# Shaping a nanobody around an arginine of DsrE

An arginine stands out from a helix of the archaeal sulfur reduction protein DsrE, offering a positive charge, hydrogen-bond donors and a long stalk to lean on. Around it lie hydrophobic side chains and exposed backbone, together forming the site that our nanobody faces. Every structure and binding effect here is inferred by computation, not observed.

Target sequence: MTKLLYVIISGQEAEEKFDIALISAIRMVENKRVEKMKILFFGRSELLVARATGDRAEKIRKLIQLGVIDSACTMVAKNFNIEEELKVRGVPLEGYGTRLATLLDEGYVPLSF

Starting nanobody: EVQLVESGGGLVQAGGSLRLSCAASGRTDSIVMMGWFRQAPGKERTFVARIIWVNDNTYYADSVKGRFTISRDNAKNTVYLQMNSLKPEDTAIYYCAADVLGASNPFFDYWGQGTQVTVSS

Folding the sequences together gives this model.
């Protein structure tokens, strides 16, 4: 079975794409369609995570419970001044390039949103 | 519903240590993460530390990093805050908080009653 990596980049300019990525990730894990799942947030998607309310916040909370959120990019979070918001919410900050390379080396198949 | 009960607060001299505990009960299978916040007299409640339940990932406020350690008992629904090298500035009411599935707020919807920590010089 596949190790699946979602790289979620879409932000406010493409909120439907962002939200579909969250919905799809939950379904892939709960329906046991993949061996492992990881999510990297990179770019404007990090703002949507930091400012999530309502249903979006609940889905992020669910993904944290499922243990599939790997990290958001530290430099992007700094540039948007949302480091604390992400970390407190349970989204670790890491270097995007380092984490992407590591997950690919571990055999994760990437899909971007 | 989740209920949170803190314990372990008290009076301690500067440089000393205390260990706070927070026992969770009720619908504990819905807990996503737990954490500690504190409120000094006349000030806003501020973040101290949190731990993600599924993988024990931790995060600390800069003011306590290296002095405080958040942990949990894998067999219990209990989170701890080990506070070392205490300073008078750490004097506050310490609140345990939980972020749970189905909560109405964006995060940290459940709070304990608080436990007083007083650090004398």
């Amino acid at each position: 079975m596949t190790k699946l990596l979602y790289v979620i980049i879409s932000g406010q300019e493409a909120e439907e794409k962002f939200d579909i990525a969250l919905i799809s990730a939950i379904r892939m894990v709960e329906n046991k369609r993949v061996e492992k799942m990881k999510i990297l947030f990179f770019g404007r998607s990090e703002l949507l995570v930091a400012r999530a309310t309502g249903d979006r916040a609940e889905k992020i909370r669910k993904l944290i419970q499922l243990g599939v959120i790997d990290s958001a990019c530290t430099m992007v979070a700094k540039n948007f001044n949302i480091e604390e918001e992400l970390k407190v919410r349970g989204v670790p900050l890491e270097g995007y390039g380092t984490r992407l390379a590591t997950l690919l080396d571990e055999g994760y198949v990437p899909l971007s949103f | 519903e989740v209920q949170l009960v803190e314990s372990g607060g008290g009076l301690v001299q500067a440089g000393g240590s205390l260990r706070l505990s927070c026992a969770a009960s009720g619908r504990t299978d819905s807990i996503v993460m737990m954490g500690w916040f504190r409120q000094a007299p006349g000030k806003e409640r501020t973040f101290v530390a949190r731990i993600i339940w599924v993988n024990d990932n931790t995060y600390y406020a800069d003011s306590v990093k290296g002095r405080f350690t958040i942990s949990r008992d894998n067999a219990k629904n209990t989170v701890y805050l080990q506070m070392n090298s205490l300073k008078p500035e750490d004097t506050a009411i310490y609140y345990c908080a939980a972020d749970v599935l189905g909560a109405s707020n964006p995060f940290f919807d459940y709070w304990g009653q608080g436990t007083q920590v007083t650090v004398s010089s």

Numbering runs sequentially along each chain, with no antibody scheme. The arginine is the target's Arg61, and it forms a salt bridge with Asp99 in the binder's CDR3. The binder's CDR1 and CDR2 cover the target's Ile64 and the stretch from Lys87 to Gly90. Each variant is built on, and compared with, the template, meaning the best design so far. Substitutions are always in the binder.

## 1. Positions 104, 105 and 108

Under glycine in place of Ser104, serine in place of Asn105 and tyrosine in place of Phe108, all in CDR3, predicted affinity goes up.

Phe108 only grazes the target's Val88, whereas tyrosine rests against it and hydrogen-bonds to its backbone, plausibly through the added hydroxyl. Ser105 gives up the asparagine's backbone bond to the target's Arg61 and settles against Thr53, while Gly104 gains a backbone bond to that arginine. Elsewhere, the binder's Asp29 loses its bond to the target's Gln65. The credit cannot be divided, and all three substitutions enter the template.

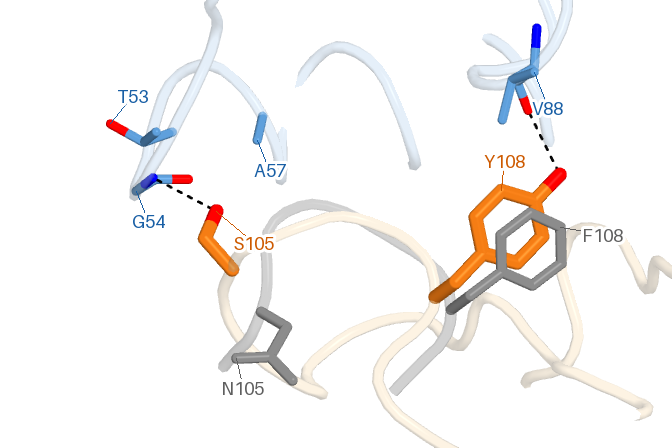
Serine at 105 and tyrosine at 108 near the target's Thr53 and Val88, with old side chains gray, new ones orange and target residues blue. Dashes in these pictures mark polar contacts in a single prediction; the text follows the consensus of the predictions, so the two can differ.

## 2. Position 103

With threonine in place of Ala103 in CDR3, binding is predicted to be reduced.

Alanine hardly reaches the target's Glu58, while threonine makes a hydrogen bond to the target's Arg61. That apparent gain does not explain the result, though a branched side chain may constrain the loop. The template keeps alanine.

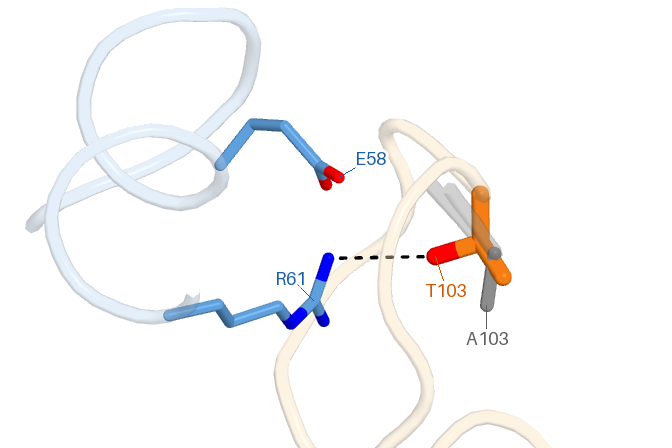
Threonine in place of Ala103, with the target's Glu58 and Arg61.

## 3. Position 52

Judged against the template, phenylalanine in place of Ile52 in CDR2 confers greatly diminished predicted binding.

Isoleucine lies against the target's Gly90, and the ring touches both Gly90 and Ile64. Meanwhile, the binder's Leu101 loses contact with the target's Gln65. The ring may be too bulky to fit without shifting its neighbors, so isoleucine stays.

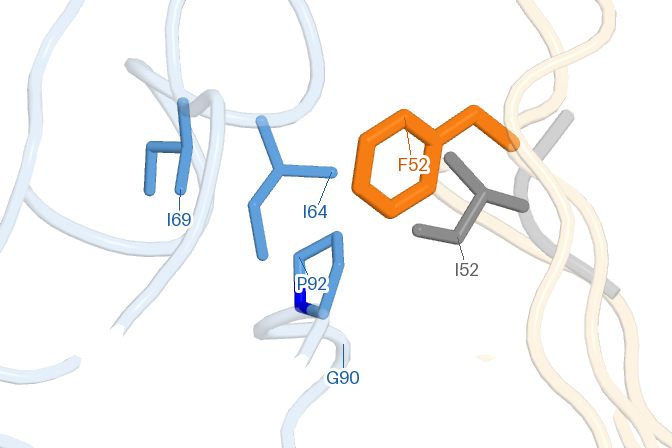
Phenylalanine in place of Ile52, with the target's Ile64, Ile69, Gly90 and Pro92.

## 4. Positions 32, 52 and 100

The binder bearing methionine in place of Val32, histidine in place of Ile52 and glutamate in place of Val100 is expected to engage the target far less tightly than the template does.

No reliable bound structure emerges, so only the old contacts can guide us. Val32 in CDR1 and Ile52 in CDR2 cover the target's Ile64 and Gly90, while Val100 in CDR3 just brushes Arg61. A longer chain and a polar ring may suit that compact, nonpolar patch poorly. The variant is set aside.

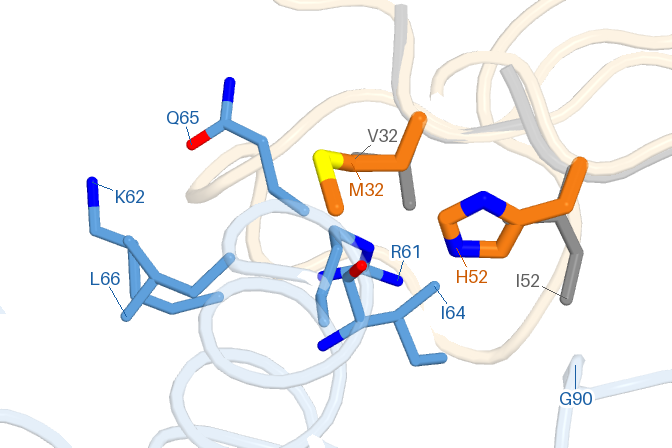
Methionine at 32 and histidine at 52, laid onto the template's pose near the target's Ile64, Gln65 and Gly90.

## 5. Positions 33, 99 and 108

Glutamate in place of Met33, tryptophan in place of Asp99 and phenylalanine in place of Tyr108 together weaken predicted affinity sharply.

The placement is again too uncertain to read. In the template, Met33 in CDR1 lies over the target's Arg89 and Gly90, Asp99 pairs with Arg61, and Tyr108 bonds to the backbone of Val88. The variant removes the nonpolar cover, the charge at 99 and the hydroxyl at once, and any of these could matter. None is kept.

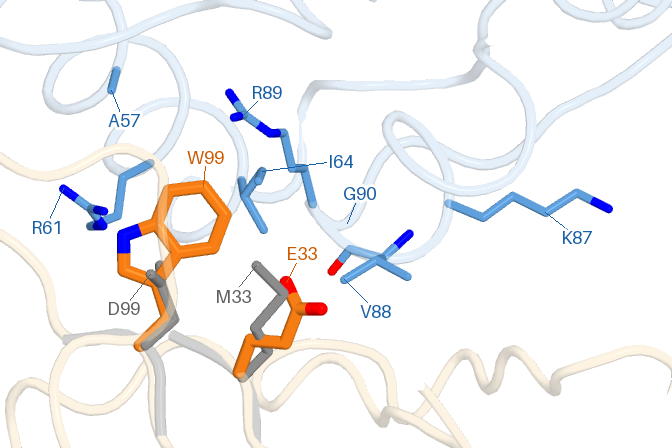
Glutamate at 33 and tryptophan at 99, laid onto the template's pose near the target's Arg61, Arg89 and Gly90.

## 6. Position 106

Under glycine in place of Pro106 in CDR3, computed affinity rises.

The template's proline has only marginal contact with the target's Arg61, but glycine makes a backbone hydrogen bond to it. Next door, the binder's Ser105 gains a backbone-to-backbone bond with the target's Gly54. Proline restricts the chain's angles and glycine frees them, which probably lets the loop settle closer. Gly106 joins the template.

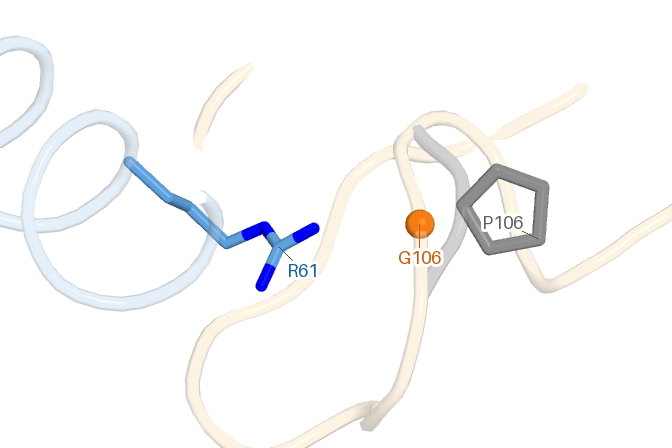
Glycine in place of Pro106, with the target's Arg61.

## 7. Positions 33, 59 and 101

With proline in place of Met33, histidine in place of Tyr59 and phenylalanine in place of Leu101, modelled binding is greatly reduced.

The variant has no dependable pose. Each replaced residue provides packing: Met33 against the target's Arg89 and Gly90, Tyr59 in CDR2 against Lys87 and Val88, and Leu101 in CDR3 against Arg61, Lys62 and Gln65. Reshaping all these surfaces may spoil the fit, and proline could also distort CDR1. The template stands.

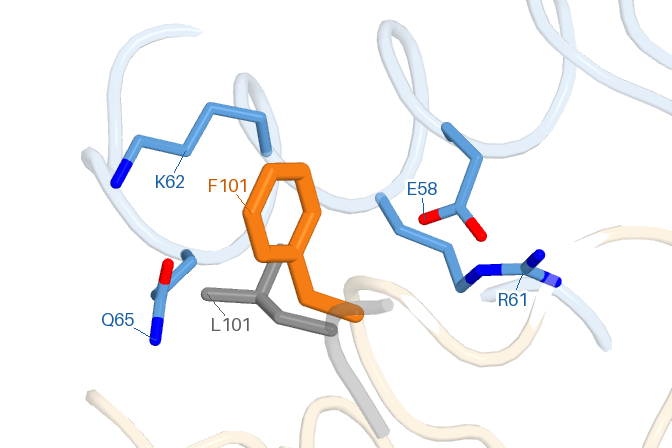
Phenylalanine in place of Leu101, with the target's Glu58, Arg61, Lys62 and Gln65.

## 8. Positions 59, 105 and 107

Relative to the template, phenylalanine in place of Tyr59, isoleucine in place of Ser105 and aspartate in place of Phe107 confer much weaker predicted binding.

Phe59 preserves the tyrosine's contacts, but Ile105 loses the backbone bond to the target's Gly54. Asp107 forms salt bridges with the target's Arg61 and Arg89, at the cost of the ring's packing against Ala57, Ile60 and Arg89. Charges are costly to strip of water, so the new pairing may not repay the lost hydrophobic contact. All three substitutions are dropped.

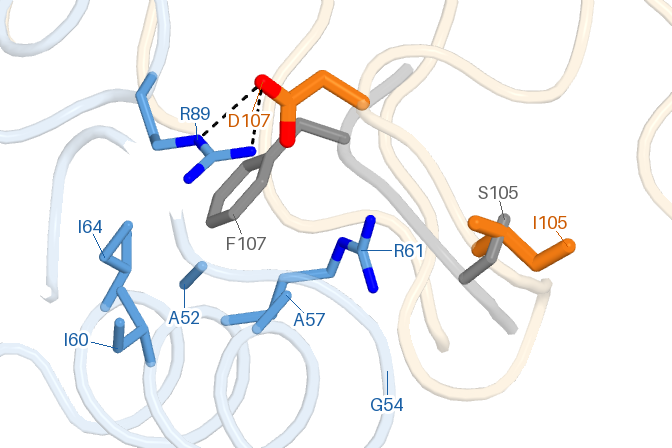
Aspartate at 107 and isoleucine at 105, with the target's Gly54, Ala57, Ile60, Arg61 and Arg89.

## 9. Position 56

The binder bearing glycine in place of Asp56 in CDR2 is predicted to engage the target about as tightly as the template does.

Neither residue makes a lasting contact with the target, which fits the lack of effect. Aspartate remains.

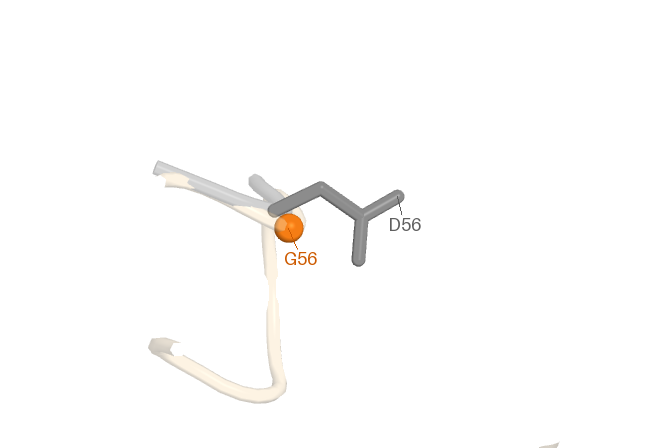
Glycine in place of Asp56, with no target residue close enough to draw.

## 10. Positions 52, 100 and 108

Valine in place of Ile52, isoleucine in place of Val100 and leucine in place of Tyr108 weaken computed affinity.

In the current template, Ile52 meets the target's Ile64 and Gly90, which the shorter valine scarcely reaches. Leu108 loses both the packing and the hydrogen bond with the target's Val88, and the binder's Phe107 shifts from the target's Ala57 and Ile60 toward Val88. Ile100 gains a backbone bond to the target's Arg61, apparently too little to compensate. The template is unchanged.

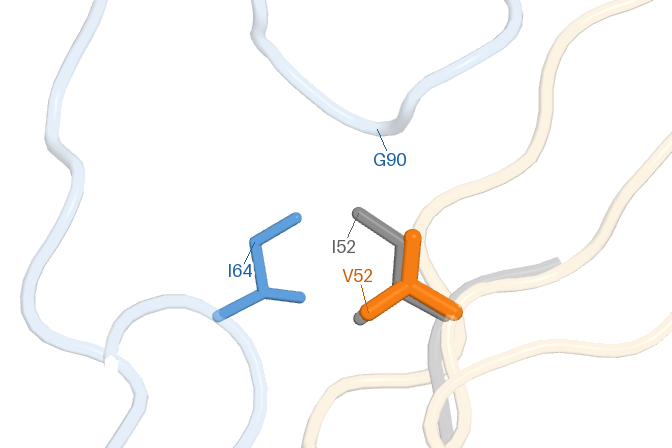
Valine in place of Ile52, with the target's Ile64 and Gly90.

## 11. Position 34

Under valine in place of Met34 in CDR1, predicted affinity holds roughly steady.

Neither side chain has a steady contact with the target, and the exchange keeps the position hydrophobic. The template retains methionine.

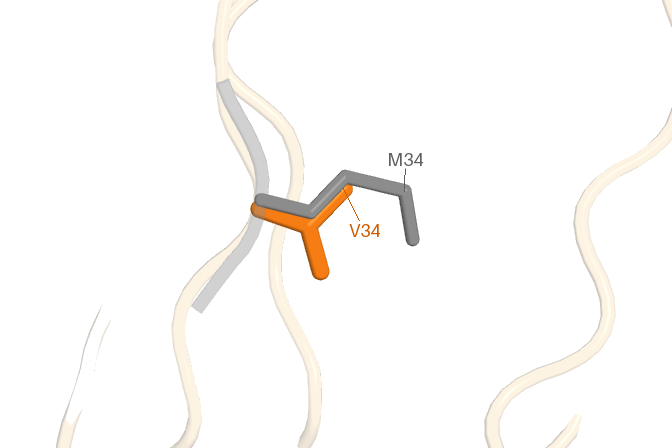
Valine in place of Met34, with no target residue near enough to show.

## 12. Positions 50, 102 and 108

With tyrosine in place of Arg50, histidine in place of Gly102 and tryptophan in place of Tyr108, binding is expected to be much reduced.

Tyr50 in CDR2 keeps the arginine's bond to the backbone of the target's Lys87, adds one to Gly90 and lies against Lys87, Val88 and Gly90. His102 in CDR3 adds packing and further hydrogen bonding to the glycine's backbone bond with the target's Glu58. Trp108 still bonds to the target's Val88 but no longer rests on it, and the binder's Tyr59 trades the target's Lys87 for Pro92. These mostly richer contacts leave the drop unexplained, although crowding is possible. Nothing carries forward.

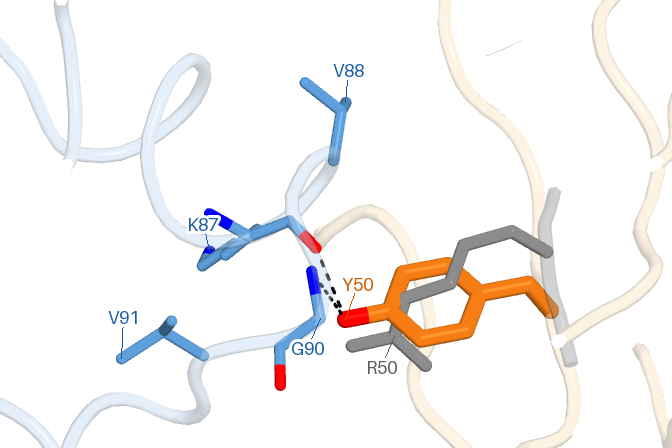
Tyrosine in place of Arg50, with the target's Lys87, Val88, Gly90 and Val91.

## 13. Positions 34, 53 and 109

Judged against the template, valine in place of Met34, phenylalanine in place of Trp53 and glycine in place of Asp109 confer improved predicted binding.

None of these positions, spread over the three CDRs, touches the target steadily before or after. The binder's Val54 gains packing against the target's Gln65 and Gly67, while Ser105 loses its bond to the target's Gly54. The benefit is presumably indirect, through loop positioning. Val34 alone made little difference, which points to the other substitutions or to the combination. All three enter the template.

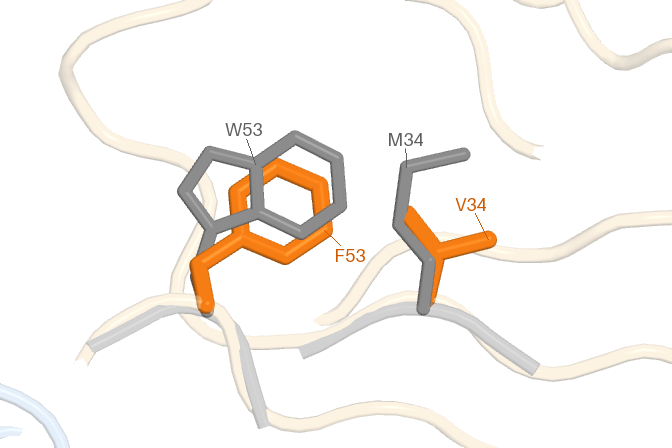
Valine at 34 and phenylalanine at 53, with no target residue within drawing range.

## 14. Positions 99, 101 and 103

The binder bearing tryptophan in place of Asp99, asparagine in place of Leu101 and histidine in place of Ala103 engages the target far less tightly in the prediction.

No trustworthy pose is found. Tryptophan cannot reproduce the salt bridge to the target's Arg61, and polar asparagine is probably a poor stand-in for leucine along the target's Arg61, Lys62 and Gln65. Histidine adds bulk where alanine only skims the target's Glu58. The template stays as it is.

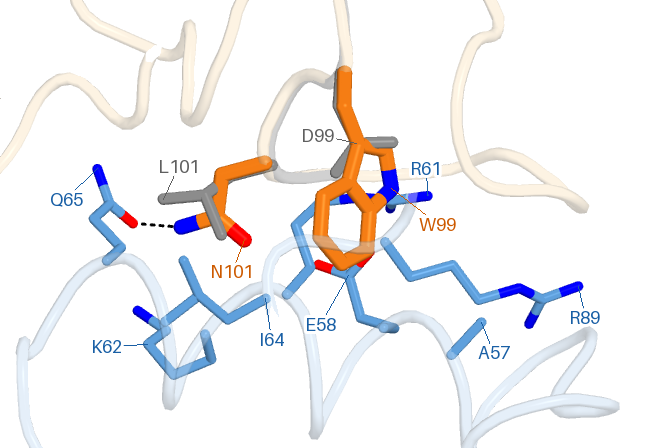
Asparagine at 101 and tryptophan at 99, with the target's Arg61, Lys62 and Gln65.

## 15. Position 104

Serine in place of Gly104 leaves predicted affinity essentially as it is.

Restoring the starting residue removes the glycine's backbone bond to the target's Arg61, and serine makes no stable contact instead. That bond therefore seems dispensable in this template, a reminder that a visible contact need not contribute much. Glycine is retained.

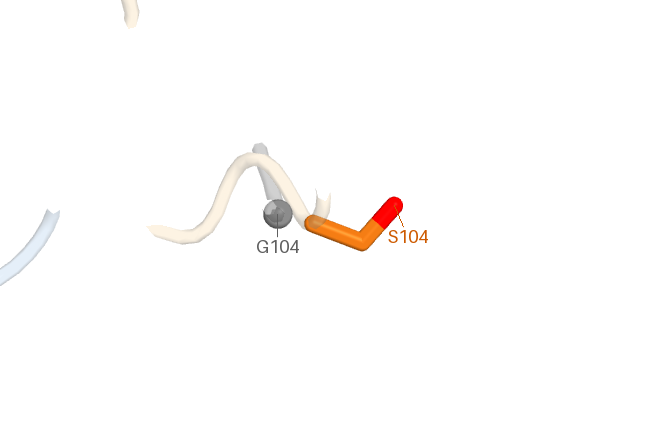
Serine in place of Gly104, with no target residue close enough to appear.

## 16. Positions 99, 101 and 103

Under threonine in place of Asp99, phenylalanine in place of Leu101 and threonine in place of Ala103, modelled affinity falls steeply.

Thr99 still touches the target's Arg61 but cannot form the salt bridge. Phe101 keeps the target's Lys62 and Gln65 while losing Arg61, as the binder's Val32 also loses that arginine. Thr103 and the binder's Phe107 gain hydrogen bonds to it, yet these seem not to replace charge pairing and close packing. Thr103 was also unfavorable alone, so the salt bridge cannot take all the blame. The variant is discarded.

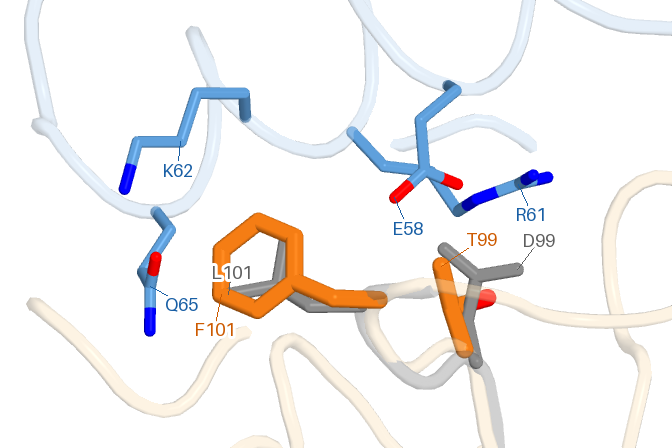
Phenylalanine at 101 and threonine at 99, with the target's Glu58, Arg61, Lys62 and Gln65.

## What the target asks of a binder

The best design is variant 13, which carries Val34, Phe53, Gly104, Ser105, Gly106, Tyr108 and Gly109. It has a confidently modelled interface and is predicted to bind far better than the starting nanobody.

Final nanobody: EVQLVESGGGLVQAGGSLRLSCAASGRTDSIVMVGWFRQAPGKERTFVARIIFVNDNTYYADSVKGRFTISRDNAKNTVYLQMNSLKPEDTAIYYCAADVLGAGSGFYGYWGQGTQVTVSS

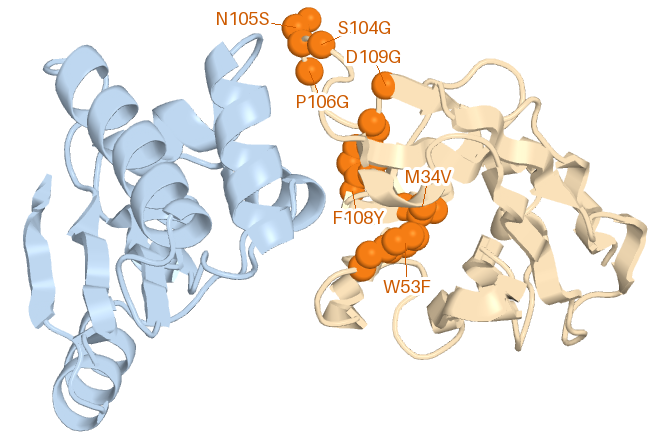
The final complex, with the target pale blue, the binder pale orange and side chains that differ from the start as orange spheres.

Around the target's Arg61, the predictions favor a negative charge at binder position 99, leucine at 101, a small alanine at 103 and a flexible glycine at 106. They also favor Phe107 against the target's Ala57, Ile60 and Arg89, and Tyr108 against Val88, where it can both pack and hydrogen-bond.

Over the target's Ile64 and Gly90, they favor medium-sized nonpolar residues at binder positions 32, 33 and 52, with Arg50 and Tyr59 meeting the target's Lys87 nearby. Most of these preferences come from grouped substitutions, so the firmest evidence is for Ile52, Ala103 and Gly106. Positions 34, 56 and 104 tolerate the exchanges tried.

The predictions argue against a bulky ring at 52, threonine at 103 and combinations that give up the Asp99 salt bridge or trade hydrophobic packing for charge. On this site, they favor a close fit over simply adding contacts.